Notebook: a minibinder against TsaE, edit by edit

A helix tyrosine, its ring open to a partner, is the landmark of this site on TsaE, the tRNA threonylcarbamoyladenosine biosynthesis protein, here from a Thermotogota bacterium. Every structure and outcome below is computed, not measured, and whether any of these designs really binds is unknown.

Target sequence: MEGGRRAIEKLDDLDIEQLTEFGAIMGRLAYPSLNLLLVGDLGSGKTTFTKGFARGLGVDERLVRSPSFALMYIYPGRLELVHVDLYRLKDTAEIFYSGILDYFDSENGVLVIEWADKLGDDLPENWVKIRFTVKDPHHRELFLEGKGEREKEYIQKSVEVFRIAKKTREAG
Starting design, the binder: MSIFRVLNRLLKHWSKYNKKFEKDMKKVIKKVEKQVEKDLKKGKEILWVVEKGVEKIEKDGKEKILIIILITLNENEYEVKFVI

The landmark is the target's Tyr97. In the starting model, Trp14, Ile65 and Ile84 of the 84-residue binder pack against it. The binder's first helix also reaches the target's Asp102, Tyr103, Asn108 and Ile74. Its first strand pairs, backbone to backbone, with the target strand containing Leu71, Met72 and Ile74. Around that strand lie charged target residues: Asp60, Arg62 and Arg65 on one side, Asp91 and Glu94 on another. Each variant below is a change to the working design, which at first is the starting design.

1. The edit is tyrosine in place of Lys56, in the binder's first strand. Lys56 forms a salt bridge with the target's Asp91, packs against Glu94 and hydrogen-bonds to Glu94 through its own backbone. The variant is a poorer predicted binder, so the working design stays as it is. Tyr56 packs on the target's Lys90 and Glu94 and hydrogen-bonds to Glu94, while Arg5 gains a salt bridge with Glu80 and Val54 loses Ser98. The likely reason is charge: tyrosine cannot replace the salt bridge to Asp91.

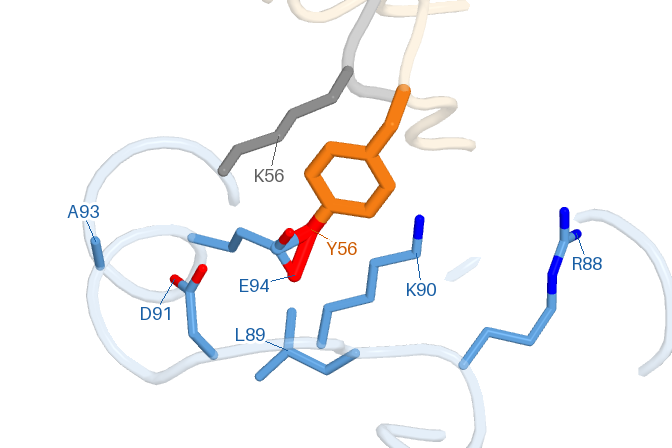
Tyrosine in place of Lys56, near the target's Asp91 and Glu94; the old side chain is gray, the new one orange and the target's residues blue. Only one of the repeated predictions is pictured each time, with dashes for its possible hydrogen bonds; a bond that most other predictions lack is treated as absent in the text.

2. Here glutamine takes the place of Lys52, mid-strand. Lys52 pairs by backbone with the target's Leu71 and Met72, packs on Met72, and its side chain hydrogen-bonds to the backbone of Ser98. Predicted affinity is essentially unchanged, and the edit is not kept. Gln52 retains the backbone pairing and the bond to Ser98 but no longer packs on Met72. Arg9 exchanges its bond to the backbone of Asp102 for a salt bridge with Glu80. Glutamine is also polar, which probably explains why so little changes.

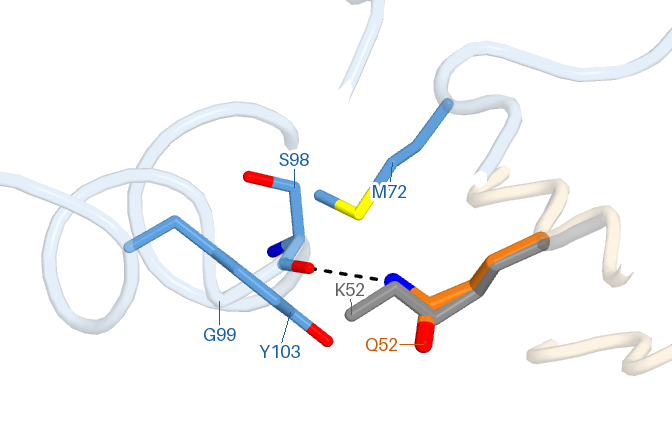
Glutamine in place of Lys52, with the target's Met72, Ser98, Gly99 and Tyr103.

3. This variant puts arginine in place of Glu45, in the loop before the first strand. Glu45 forms a salt bridge with the target's Arg62, though it also sits near the like-charged Asp60. The variant is inferior by the score, and the working design stands. Arg45 reverses the pattern, bridging to Asp60 and crowding Arg62. Elsewhere, Trp48, Lys52 and Val54 pick up packing on Tyr75, Ser98 and Tyr97, while Val54 loses Ser98 and Lys56 its backbone bond to Glu94. One favorable charge pair replaces another, so the contacts do not clearly explain the drop.

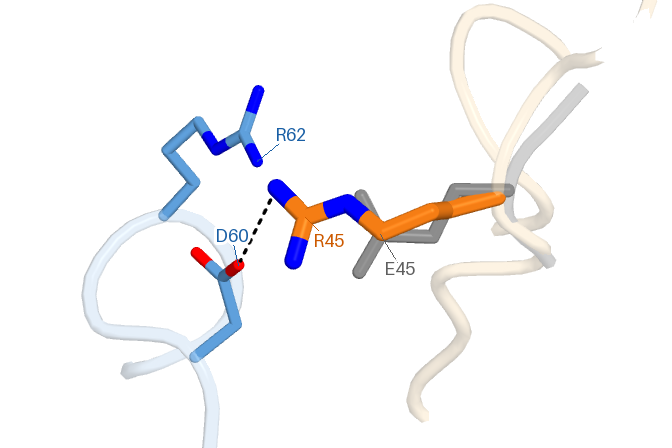
Arginine in place of Glu45, with the target's Asp60 and Arg62.

4. Two neighbors change together at the start of the first strand: methionine in place of Trp48 and tyrosine in place of Val49. Trp48 packs on the target's Ile74 and Pro76, Val49 on Tyr75. The pair is computed to be strongly unfavorable and is dropped. Met48 keeps only Pro76. Tyr49 reaches Leu63, Tyr73 and Tyr75 and hydrogen-bonds to Arg65, but Glu51 loses its salt bridge with that arginine. Arg5 also leaves Asn108. Losing the broad tryptophan ring may matter, though the two edits cannot be separated here.

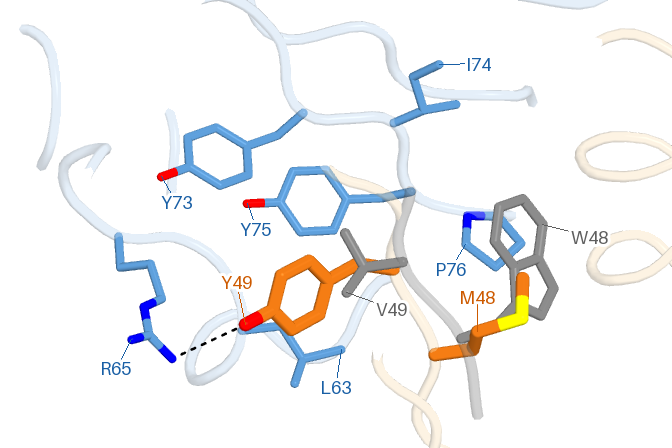
Methionine in place of Trp48 and tyrosine in place of Val49, among target residues including Ile74, Tyr75 and Pro76.

5. Tyrosine replaces Leu47, in the loop before the strand, and methionine replaces Lys52. Leu47 packs on the target's Asp60 and Arg62; Lys52 has the contacts described above. Predicted affinity is lower, and neither edit is carried forward. Tyr47 now packs on Leu63, and Glu45 loses its salt bridge with Arg62. Met52 keeps the backbone pairing and packs on Met72 and Ser98. Since Met52 stays well placed, the disturbed loop is the likelier source of the loss, but this variant alone cannot prove it.

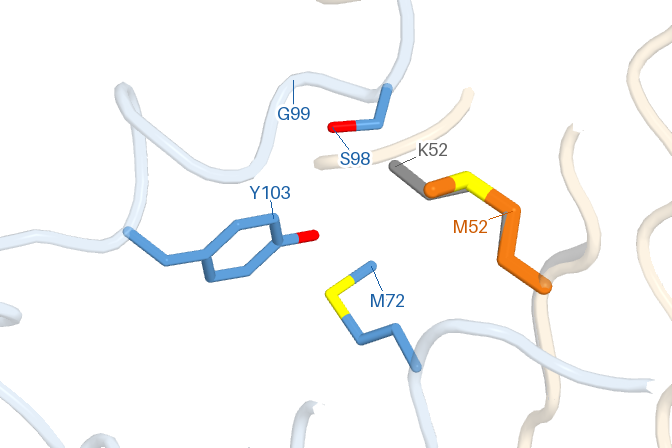
Methionine in place of Lys52, with the target's Met72, Ser98, Gly99 and Tyr103.

6. Lysine goes in for Arg9, on the first helix. The arginine side chain hydrogen-bonds to the backbone of the target's Asp102 and packs on Tyr103. By the score, the variant and the working design are level, and the arginine stays. Lys9 keeps both interactions and also packs on Asp102. Arg5 gains a salt bridge with Glu80, while Val54 loses Ser98 and Lys56 its backbone bond to Glu94. Both side chains are long and positively charged, a likely reason for the tie.

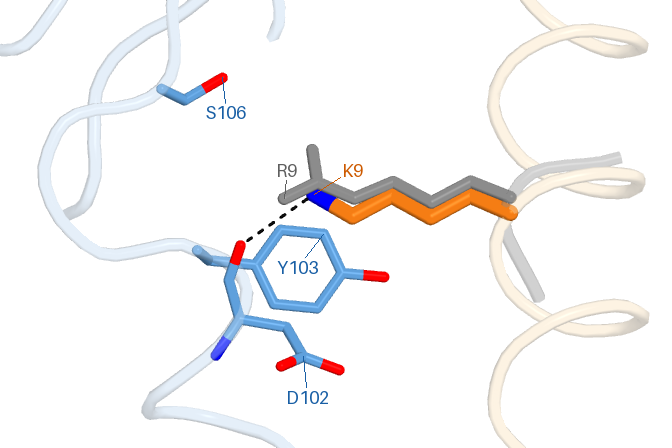
Lysine in place of Arg9, with the target's Asp102, Tyr103 and Ser106.

7. The next edit is methionine in place of Gly53, in the first strand. With no side chain to offer, the glycine makes only slight contact with the target's Phe69, Ala70 and Leu71. The change is computed to be neutral, and glycine is retained. Met53 does pack on Phe69 and Ala70, but Ile68, on the binder's second strand, lets go of Phe69. The new side chain may simply be taking over a surface that was already covered.

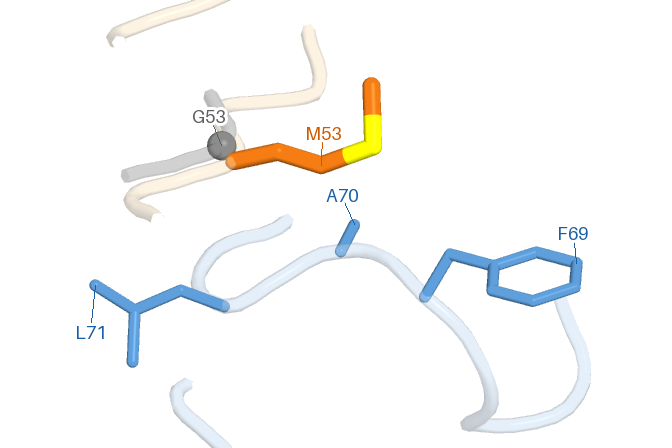
Methionine in place of Gly53, with the target's Phe69, Ala70 and Leu71.

8. Lysine replaces Glu55, near the end of the first strand, where the glutamate only grazes the target's Glu94. Despite the reversed charge, predicted affinity hardly moves, and the working design is unchanged. Lys55 touches Glu94 just as lightly; the one other shift is a new salt bridge between Arg9 and Glu80. The side chain probably sits too far out of the interface for its charge to count much.

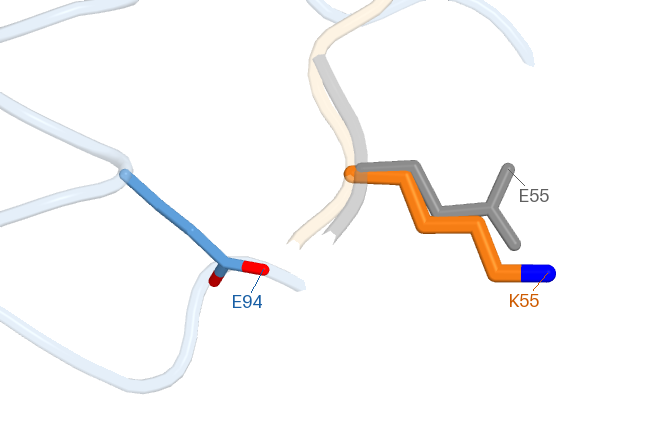
Lysine in place of Glu55, with the target's Glu94.

9. Methionine stands in for Trp14, the helix residue that packs on the target's Tyr97 and Ser98. The variant is neither a better nor a poorer predicted binder, and Trp14 remains. Met14 merely brushes Tyr97, and both Arg9 and His13 lose their hydrogen bonds to Asp102. In exchange, Met1 settles against Pro76, Leu79 and Glu80. Those new contacts may offset the lost aromatic packing.

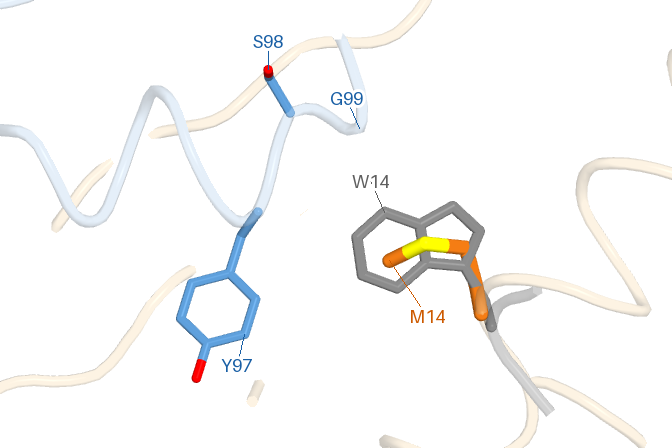
Methionine in place of Trp14, with the target's Tyr97, Ser98 and Gly99.

10. Position 56 is edited again, now with arginine in place of Lys56 and its salt bridge to Asp91. The outcome is a tie by the score, and lysine stays. Arg56 bridges to both Asp91 and Glu94 and still packs on Glu94, though the backbone bond to Glu94 is gone. Leu47 gains Leu63, and Ile68 loses Phe69. Keeping a positive charge beside these acids probably preserves what lysine provides.

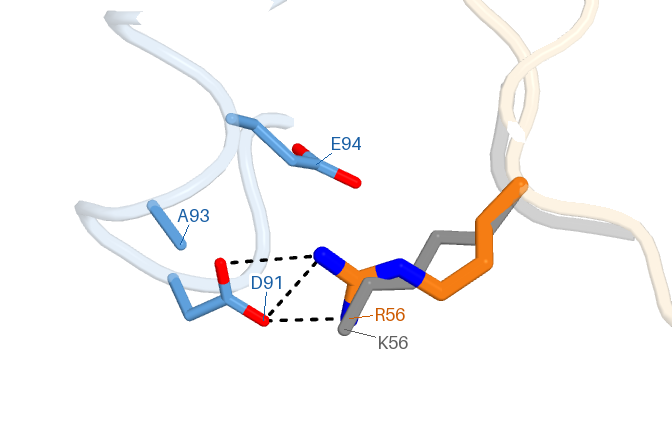
Arginine in place of Lys56, with the target's Asp91, Ala93 and Glu94.

11. Two edits arrive together: lysine in place of Arg5, which packs on the target's Asn108 from the first helix, and isoleucine in place of Leu47, which packs on Asp60 and Arg62. The variant is a much poorer predicted binder, and both edits are discarded. Lys5 hydrogen-bonds to Asn108, and Ile47 moves its packing to Leu63. Arg9 loses Asp102 and Tyr103 but gains a salt bridge with Glu80, and Met1 reaches Pro76 and Glu80. Such modest swaps do not account for so large a fall, nor show which edit causes it.

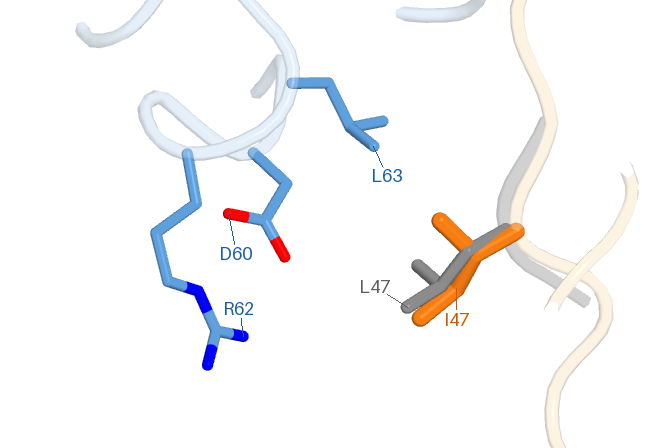
Isoleucine in place of Leu47, with the target's Asp60, Arg62 and Leu63.

12. Arginine takes the place of Trp48, the strand residue that packs on the target's Ile74 and Pro76. The single edit is computed to be highly unfavorable, and tryptophan is kept. The model no longer places the binder with any confidence, so there are no new contacts to interpret. The likely reason is that a charged side chain is a poor substitute for a large aromatic one against this nonpolar pair.

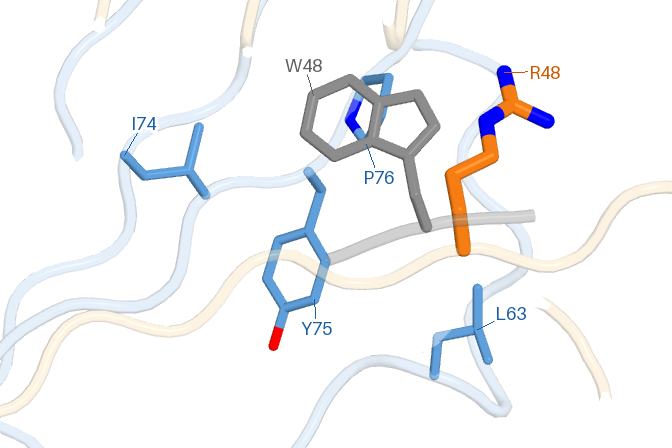
Arginine in place of Trp48, with the target's Leu63, Ile74, Tyr75 and Pro76.

13. Glycine replaces Ser2, at the start of the helix, and methionine replaces Ile67, in the second strand. Ser2 lightly touches the target's Pro76, and Ile67 lightly touches Tyr97. Together they leave predicted affinity about where it was, and the working design carries on without them. Gly2 has no lasting contact, and Met67 touches Tyr97 no more firmly. Arg5 gains a salt bridge with Glu80, while Lys52 loses its packing on Met72. Both positions are probably too peripheral to matter much in these forms.

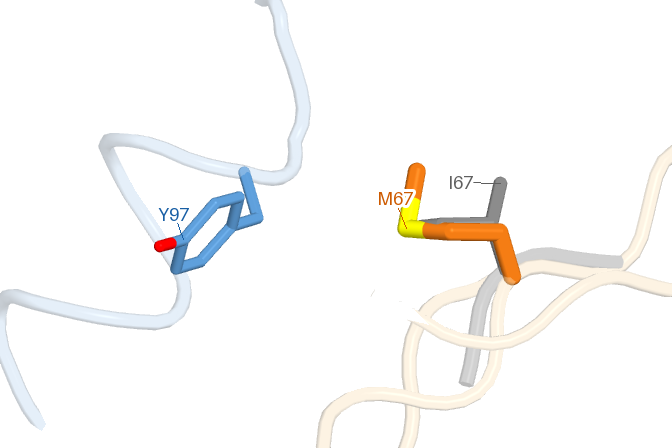
Methionine in place of Ile67, with the target's Tyr97.

14. Proline replaces Glu45, the partner of the target's Arg62, and isoleucine replaces Thr72, a second-strand residue that hydrogen-bonds to Arg65. The double variant is inferior by the score and is set aside. Pro45 makes no steady contact, and Ile72 packs on Arg65 without the hydrogen bond. Val50 and Glu51 gain packing on Ile74 and Arg65. Two polar links to arginines disappear, which may explain the loss, but their shares cannot be divided.

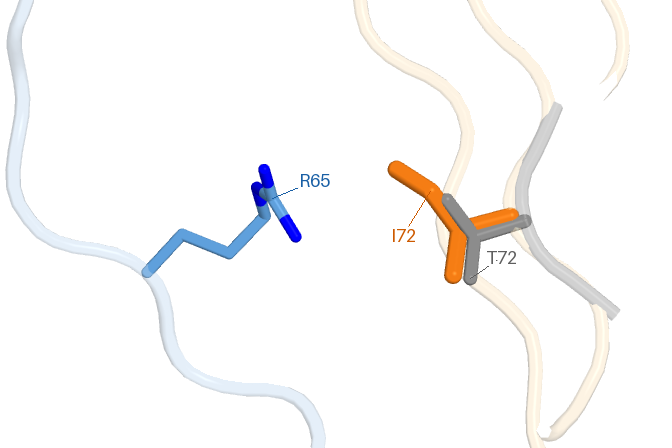
Isoleucine in place of Thr72, with the target's Arg65.

15. Leu47 is now edited alone, with alanine in its place; the leucine packs on the target's Asp60 and Arg62. This makes a poorer predicted binder, and leucine stays. Ala47 packs only on Leu63. Nearby, Glu45 loses its salt bridge with Arg62, and Lys56 loses its backbone bond to Glu94. Alanine is probably too small to fill leucine's place in the loop.

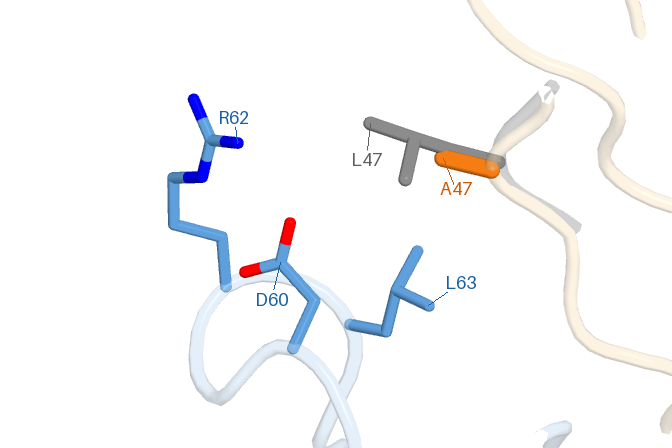
Alanine in place of Leu47, with the target's Asp60, Arg62 and Leu63.

16. Serine is placed at Val50, whose backbone pairs with the target's Ile74. Predicted affinity is lower, and the edit is not adopted. Ser50 keeps that backbone pairing, so the pairing is not what fails. Arg9 again trades its bond to the backbone of Asp102 for a salt bridge with Glu80. A small polar side chain probably suits the neighborhood of Ile74 less well than a nonpolar one.

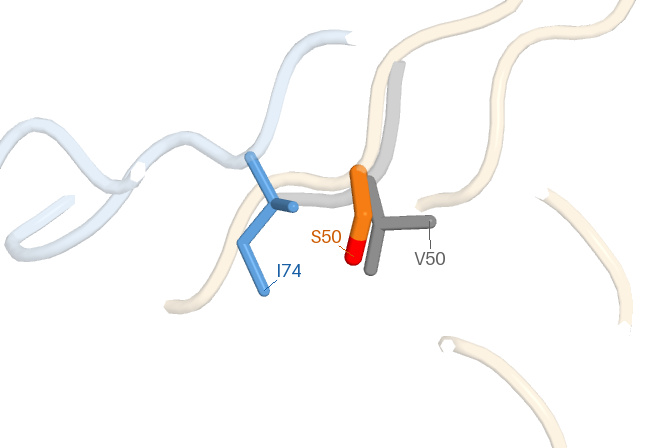
Serine in place of Val50, with the target's Ile74.

17. Isoleucine replaces Lys52, which packs on the target's Met72 and hydrogen-bonds to the backbone of Ser98, and aspartate replaces Ile67, which barely meets Tyr97. The pair is a better predicted binder, and both edits enter the working design. Ile52 keeps the backbone pairing and the packing on Met72 but gives up Ser98; Asp67 has no steady contact. Val50 now packs on Ile74, while Arg9, Val54 and Lys56 each lose a contact. A nonpolar side chain may suit Met72, but the contacts do not fully explain the gain, and the edits are not separated.

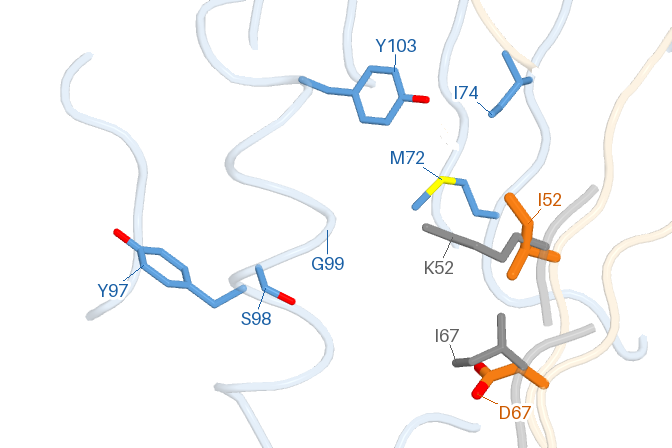
Isoleucine in place of Lys52 and aspartate in place of Ile67, among target residues including Met72, Tyr97 and Ser98.

18. On the updated working design, lysine replaces His13, a helix residue that packs on the target's Asp102. The variant is superior by the score and becomes the working design. Lys13 keeps the packing and adds a salt bridge with Asp102. Trp14 packs on Tyr97, and Val54 on Glu94 and Ser98, though Val50 loses its packing on Ile74. The opposite charges of lysine and aspartate are the likely reason.

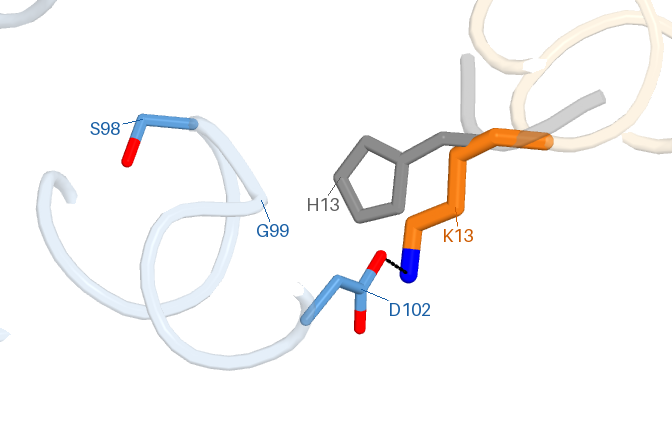
Lysine in place of His13, with the target's Ser98, Gly99 and Asp102.

The last variant is the best design overall, and a better predicted binder than the start. It carries lysine at 13, isoleucine at 52 and aspartate at 67.

Final design: MSIFRVLNRLLKKWSKYNKKFEKDMKKVIKKVEKQVEKDLKKGKEILWVVEIGVEKIEKDGKEKILDIILITLNENEYEVKFVI

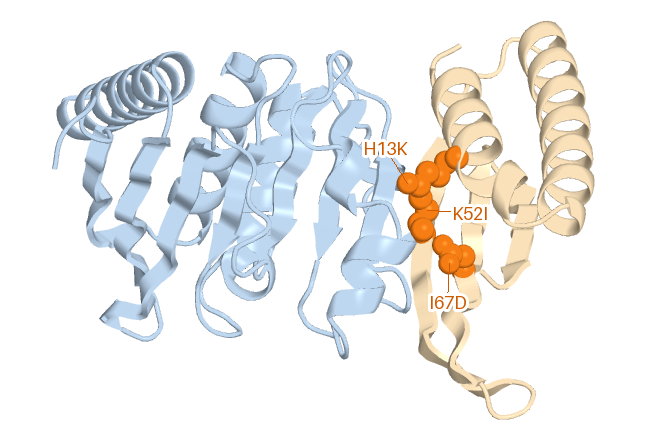
The whole final complex, with the target in pale blue, the binder in pale orange, and the side chains that differ from the start as orange spheres.

What the target wants, as far as these predictions go, is a nonpolar strand framed by well-matched charges. They favor tryptophan at position 48, against Ile74 and Pro76: arginine there is strongly unfavorable, and methionine fares as badly, though alongside a second edit. They favor leucine at 47, since alanine alone is worse and the tyrosine and isoleucine variants, each paired with another edit, also fall. Valine is preferred to serine at 50. Position 52 accepts glutamine without a clear change, and isoleucine appears in a better design, but its own share is unknown.

Charge matters where it meets an opposite partner. At 56, lysine or arginine suits Asp91, while tyrosine does worse. At 13, lysine suits Asp102. At 9, either long positive side chain serves. Glutamate at 45 is better left facing Arg62: arginine is worse there, and proline is worse in a paired variant.

Positions 53 and 55 tolerate the changes tried, as does Trp14, despite its place beside Tyr97. The predictions advise against putting a charge where Trp48 sits, shrinking Leu47 or removing the positive charge at 56. They also show that a new contact is no guarantee of a better design, because another part of the interface may give one up.